# A minibinder for a putative ribosomal-protein-serine acetyltransferase

The target is a bacterial putative ribosomal-protein-serine acetyltransferase.

Target sequence: MSYSNYLNNTSYSLNGFQVTPMRESDIYLIKDWRNAQLDVLRQTKLISNEDQSNYYQSVVKSSFEKEQPSIMLFSFLHLGECIGYGGLTNIHWQDKRVELSFLVNPVHTRDPEIYERDFKHFIELMKEITFKELGFNRIFTETYDIREKHIRILESCGFILEGRMRSHVCINGIFVDSLIHGILNKDYEF

Starting binder sequence: GQEEFDQAMEDAAAAHKRGDYEEILFVMRSYRKRSSDDAFYELLKQFKERMGLTLEEAESIEREVN

A model of the two together, with the target as the first chain:
Amino acid sequence: MSYSNYLNNTSYSLNGFQVTPMRESDIYLIKDWRNAQLDVLRQTKLISNEDQSNYYQSVVKSSFEKEQPSIMLFSFLHLGECIGYGGLTNIHWQDKRVELSFLVNPVHTRDPEIYERDFKHFIELMKEITFKELGFNRIFTETYDIREKHIRILESCGFILEGRMRSHVCINGIFVDSLIHGILNKDYEF
Amino acid sequence: GQEEFDQAMEDAAAAHKRGDYEEILFVMRSYRKRSSDDAFYELLKQFKERMGLTLEEAESIEREVN
């Protein structure tokens, strides 16, 4: 059972949205979506099917049975169809904090109402897993300060701006700030 | 419970075979009013799978019912 040392359910759902431990059947869609969005991921080369399969087998599947895994990755579904992926990265078990990761089908990023719907539901599912299931204290994000819509959605979901790393990344020859946001368990209601 | 779920699925599937979209919406709205949100979305998910609807087609039903 994937992540069964820590998660009581095989999946988590909200209003027709669902996260489930990353399904092998989704990994090539996920690869294609990553390859189509290099400018937001700072990925410098294309991922092959072989690269993706190797990552899934060696990193993602191995995390399913680990004590204190450093990642928990999920397929993100709407009405049963994979529309993205993400999860908890940089999981720090002693300090009880996680970083949130999220990527959705690029077609969904073109309609701001769809993107907001998708991201808000994903955030709520990650709050449930992090705060309710794991009992962790904190979720944080790092976001490039060119993703204005993404930032507004985070803040509407209770994330608070905590810092600005000036000229932290270089995207297509232009230096961009990176923002740190965080949200705490005390602000989450079951 | 499960009996109401199964009946709604049968009714929606029959309406789909007849091409009666308004009846599909009526069945879905009726079920939604008498069930939890989780049960409604499970019905819609399984209806999509059983009838072979695209995500867009299922989202249209979702919008009309909400």
């Amino acid at each position: 059972m994937s992540y069964s040392n820590y998660l009581n359910n095989t999946s988590y759902s909200l209003n027709g949205f669902q996260v489930t431990p990353m399904r092998e059947s989704d990994i090539y869609l996920i690869k294609d979506w990553r390859n189509a969005q290099l400018d937001v991921l700072r990925q410098t080369k294309l991922i092959s099917n072989e690269d993706q399969s190797n990552y899934y087998q060696s990193v993602v599947k191995s995390s399913f049975e680990k004590e204190q895994p450093s990642i928990m990755l999920f397929s993100f579904l709407h009405l049963g169809e994979c529309i993205g992926y993400g999860g908890l990265t940089n999981i720090h078990w002693q300090d009880k904090r996680v970083e949130l990761s999220f990527l959705v089908n690029p077609v969904h990023t073109r309609d701001p109402e769809i993107y907001e719907r998708d991201f808000k539901h994903f955030i709520e599912l990650m709050k449930e897993i992090t705060f309710k299931e794991l009992g962790f204290n904190r979720i944080f994000t790092e976001t490039y300060d060119i993703r204005e819509k993404h930032i507004r959605i985070l803040e509407s979901c209770g994330f608070i701006l905590e810092g600005r790393m000036r000229s932290h990344v270089c995207i297509n020859g232009i230096f961009v700030d990176s923002l740190i946001h965080g949200i705490l368990n005390k602000d989450y209601e079951f | 419970g499960q009996e109401e779920f199964d009946q709604a699925m049968e009714d929606a599937a029959a309406a789909h075979k007849r091409g009666d979209y308004e009846e599909i919406l009526f069945v879905m709205r009726s079920y939604r009013k008498r069930s939890s949100d989780d049960a409604f979305y499970e019905l819609l998910k399984q209806f999509k799978e059983r009838m072979g609807l695209t995500l867009e087609e299922a989202e249209s039903i979702e919008r009309e019912v909400n």

All structures and binding effects described here are computed, and none is measured.

## Binder helix 4 and the surface around target His78

Round 1 makes the mutant Glu56Ala, and predicted target binding is greatly diminished. Binder Glu56 has no persistent contact with the target, yet with alanine there the model cannot place the binder reliably. The contacts do not explain this loss. The starting design remains the template, meaning the best design so far, on which each mutation is made.

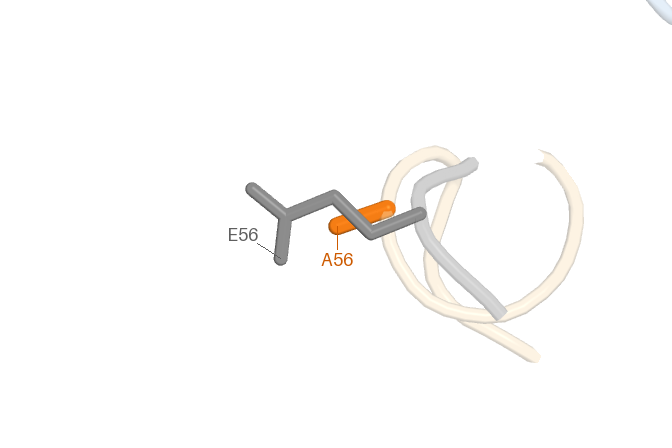
Glu56Ala, with the old side chain in gray and the new one in orange; target residues, blue in the close-ups, are too distant to appear here. The close-ups each come from a single predicted structure, whose polar contacts are dashed; the text goes by what most predictions agree on, which may be fewer bonds.

In round 2, the Glu62Asn variant shows no real gain or loss in predicted binding. Binder Glu62 hydrogen-bonds to target His78, whereas asparagine finds no lasting partner. That bond therefore seems dispensable in this template, which keeps Glu62.

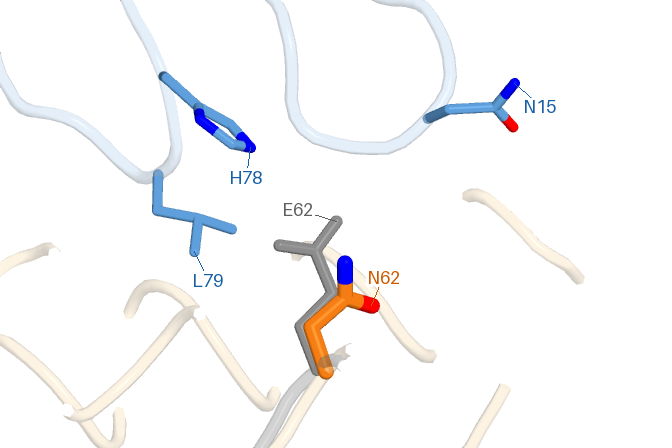
Glu62Asn beside target Asn15, His78 and Leu79.

Introducing Leu55Arg in round 3 sharply lowers the binder's predicted affinity. Binder Leu55 rests against target Leu79 and Glu81, and the arginine variant has no dependable bound arrangement. Although a nearby glutamate might seem to invite a positive charge, the site probably needs leucine's nonpolar surface. Leu55 stays.

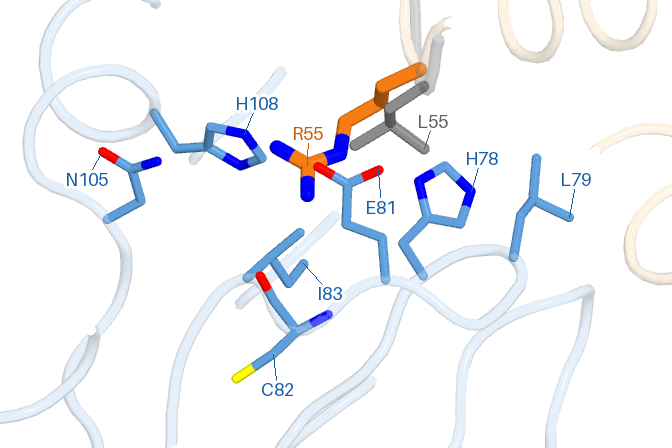
Leu55Arg, overlaid on the template's pose, among target residues including His78, Leu79, Glu81 and Ile83.

## Binder helices 2 and 3

For Lys45Phe, in round 4, the model expects binding to fall. Binder Lys45, on helix 3, lies against target Leu79 and Gly80, presumably through the hydrocarbon part of its side chain. With phenylalanine the docking becomes uncertain, perhaps because a rigid ring fits this loop less well than a flexible chain does. The mutation is dropped.

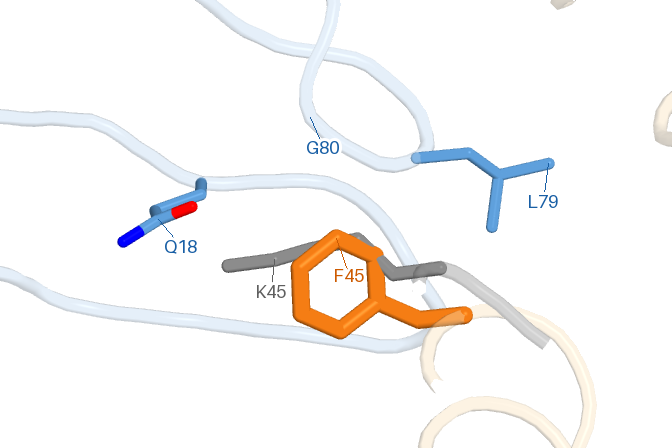
Lys45Phe beside target Gln18, Leu79 and Gly80.

Carrying Tyr21Arg in round 5, the binder improves on the template in predicted binding. Neither tyrosine nor arginine at this helix 2 position keeps in touch with the target, so the contacts offer no explanation. An indirect effect on the binder's fold or charge is possible. Arg21 enters the template.

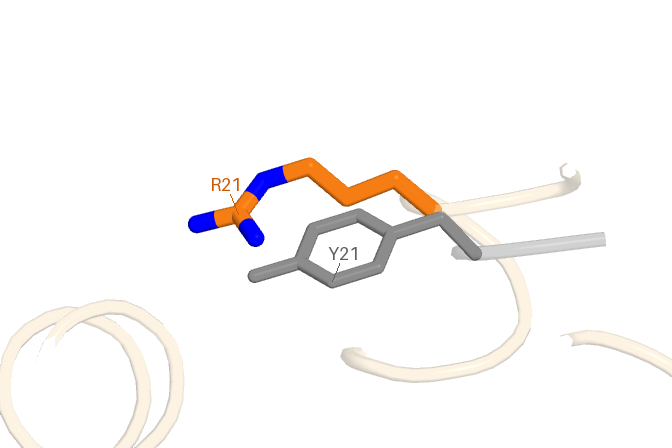
Tyr21Arg, with no target residue near enough to be drawn.

Round 6 makes the mutant Lys45Arg, and modelled target binding is preserved. Arginine covers target Leu79 and Gly80 just as lysine does. Both have a long, flexible stem and a positive tip, which plausibly makes them interchangeable here. The template keeps Lys45.

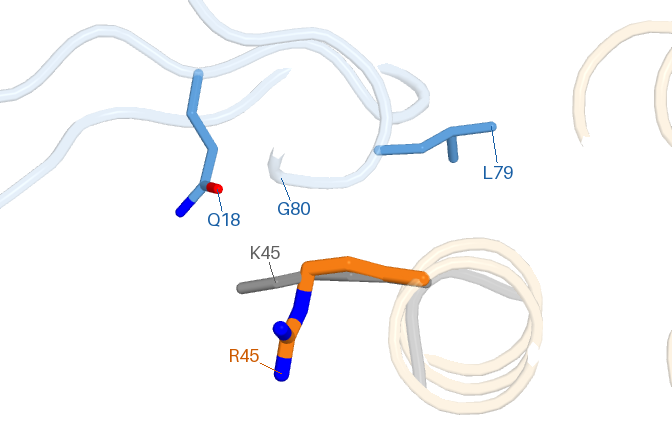
Lys45Arg near target Gln18, Leu79 and Gly80.

In round 7, the Tyr41Ser variant is one to drop, as it is predicted to bind far worse. Binder Tyr41, on helix 3, leans on the target loop at Asn15 and Gly16, and with serine no convincing complex emerges. Glycine leaves its backbone accessible to a flat ring. Serine keeps a hydroxyl but lacks that ring, which suggests that the broad packing surface is what matters.

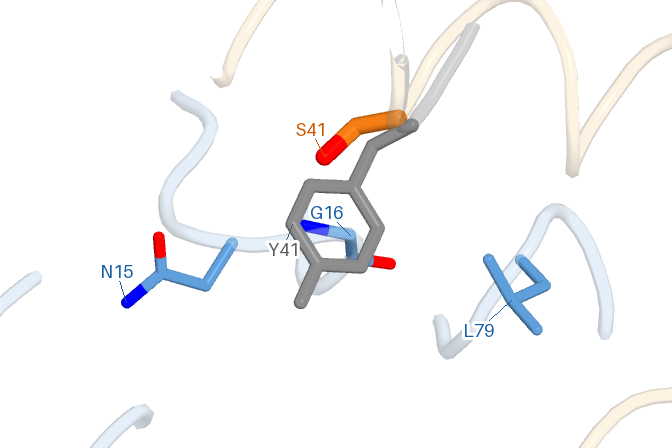
Tyr41Ser, overlaid on the template's pose, with target Asn15, Gly16 and Leu79.

Introducing Lys45Ile in round 8 keeps predicted affinity about level. Isoleucine retains the contact with target Leu79 but gives up Gly80. Meanwhile, binder Tyr41 gains a contact with target Leu79, and binder Leu55 loses one that it makes with target His78 in the current template.

Since lysine, arginine and isoleucine all serve at binder position 45, a positive charge appears unnecessary, and phenylalanine's difficulty is more likely its shape than its hydrophobicity. The template is unchanged.

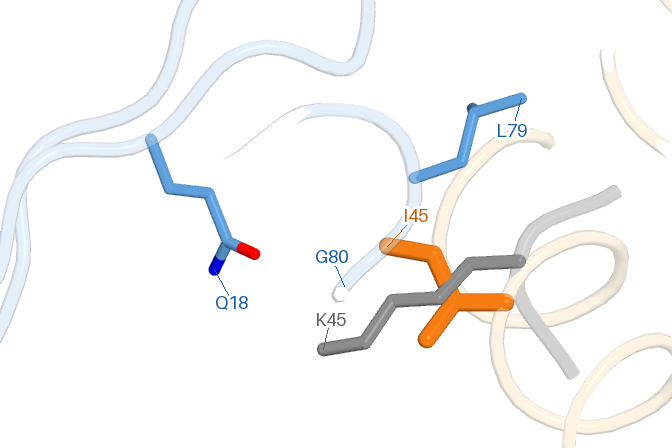
Lys45Ile facing target Gln18, Leu79 and Gly80.

## Contacts around target His78, Glu81 and Gly16

For Glu59Met, in round 9, the model expects binding to rise. In the template, binder Glu59 on helix 4 touches target His78 and hydrogen-bonds to it. Methionine gives up the bond, stays against His78 and also reaches target Ile114. Binder Glu62 loses its own hydrogen bond to that histidine as well.

The likely lesson is that a flexible nonpolar chain spanning two target residues can outweigh surface hydrogen bonds, for which water competes. Met59 joins Arg21 in the template.

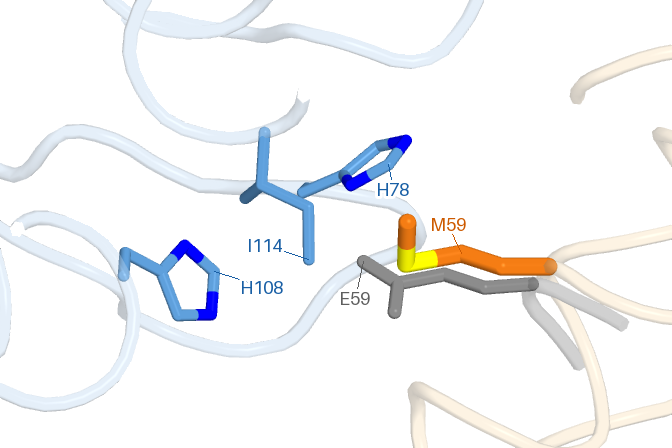
Glu59Met with target His78, His108 and Ile114.

Carrying Tyr41Ser in round 10, the binder is severely impaired in predicted binding relative to the new template. The tyrosine's contacts with target Asn15 and Gly16 again give way to an uncertain placement. The gain from binder Met59 apparently cannot make up for the missing ring, and Tyr41 stays.

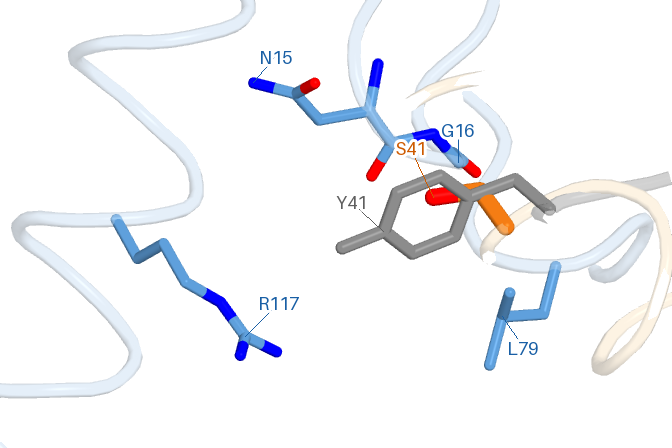
Tyr41Ser with target Asn15, Gly16, Leu79 and Arg117.

Round 11 makes the mutant Lys48Met, and computed target binding is diminished. Binder Lys48, on helix 3, forms a salt bridge with target Glu81. Methionine settles against target Leu79 instead, while binder Glu62 regains its hydrogen bond to target His78. These contacts seem not to repay the lost charge pair, so the value of replacing a charge with methionine depends on the site. The template keeps Lys48.

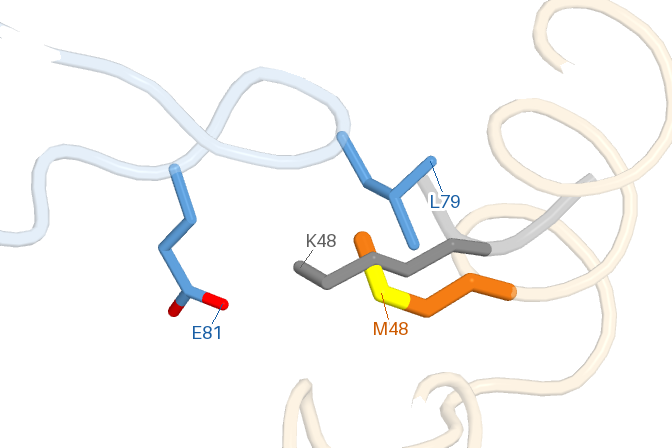
Lys48Met beside target Leu79 and Glu81.

In round 12, the Leu55Thr variant is predicted to bind much worse and is discarded. In this template binder Leu55 nestles among target His78, Leu79 and Glu81, while the threonine variant cannot be docked with confidence. Threonine is shorter and more polar, and its branch next to the backbone suits a helix poorly. Together with the arginine result, this points to a need for a well-fitting hydrophobic side chain.

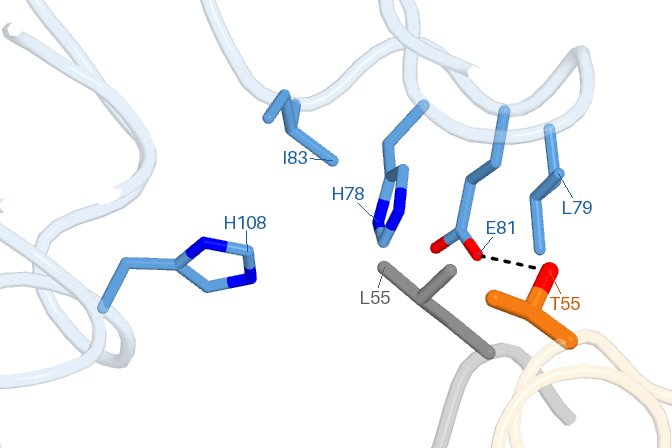
Leu55Thr among target His78, Leu79, Glu81, Ile83 and His108.

## The region of target Asn15 and Arg117

Introducing Asp37Asn in round 13 raises the binder's predicted affinity. Binder Asp37, on helix 3, only grazes target Asn15, whereas asparagine forms a hydrogen bond with it. The two side chains are similar in size, but an amide can donate hydrogen bonds as well as accept them, which may make it the better partner. Asn37 is carried forward with Arg21 and Met59.

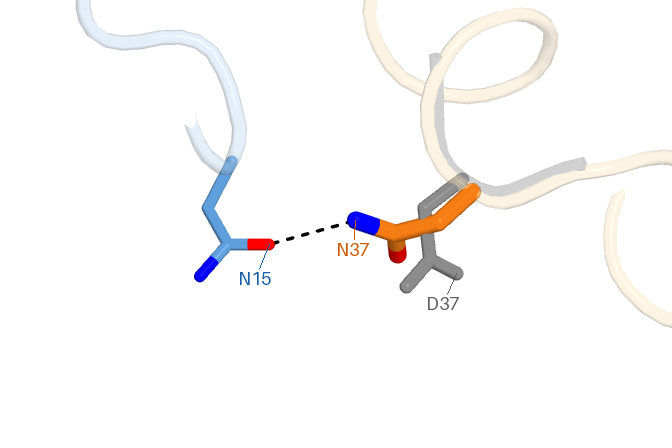
Asp37Asn next to target Asn15.

For Glu62Gly, in round 14, the model expects binding to fall steeply. In the present template binder Glu62 forms a salt bridge with target Arg117, and with glycine the binding mode is unresolved. Glycine removes the charge pair and may also loosen helix 4. Asparagine is tolerated here in round 2, though in a template where Glu62 has a different partner, so charge cannot be singled out as the cause. Glu62 stays.

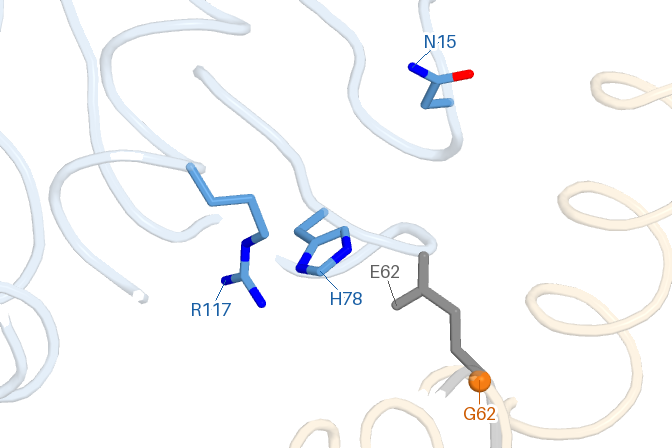
Glu62Gly with target Asn15, His78 and Arg117.

Carrying Glu62Trp in round 15, the binder falls far below the template in predicted binding. Tryptophan cannot reproduce the salt bridge with target Arg117, and the model again finds no trustworthy placement. Losses with both a tiny and a bulky residue suggest that this position prefers a polar side chain of moderate size. The mutation is not kept.

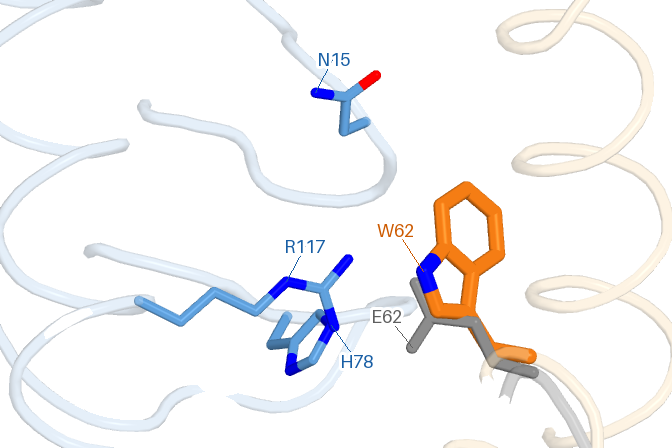
Glu62Trp, overlaid on the template's pose, with target Asn15, His78 and Arg117.

## The whole interface

The best design is the template from round 13, which carries Tyr21Arg, Asp37Asn and Glu59Met. It is predicted to bind far better than the starting design, and its interface is modelled with confidence.

Final binder sequence: GQEEFDQAMEDAAAAHKRGDREEILFVMRSYRKRSSNDAFYELLKQFKERMGLTLEEAMSIEREVN

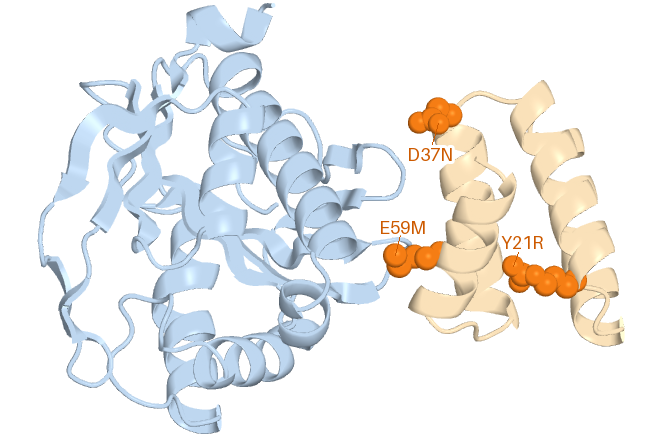
The final complex, with the target in pale blue, the binder in pale orange and the side chains that differ from the start as orange spheres.

The predictions favor a binder that uses helices 3 and 4 to cover the target from His78 to Glu81, along with its Asn15–Gly16 loop. For packing, they favor an aromatic ring at binder position 41, leucine at 55 and a flexible nonpolar chain at 59 that reaches target Ile114. Binder position 45 accepts lysine, arginine or isoleucine. Binder Leu44 also touches target Leu79 but is untested.

The favored polar partners are an amide at binder position 37 for target Asn15, a positive charge at 48 for target Glu81 and, in the final design, glutamate at 62 for target Arg117. Outside the direct contacts, the predictions prefer binder Arg21 to tyrosine and Glu56 to alanine, for reasons that remain unclear.

On this computed evidence, the binder changes to avoid are removing the ring at 41, putting phenylalanine at 45, neutralizing 48, making 55 polar or charged, and placing glycine or tryptophan at 62.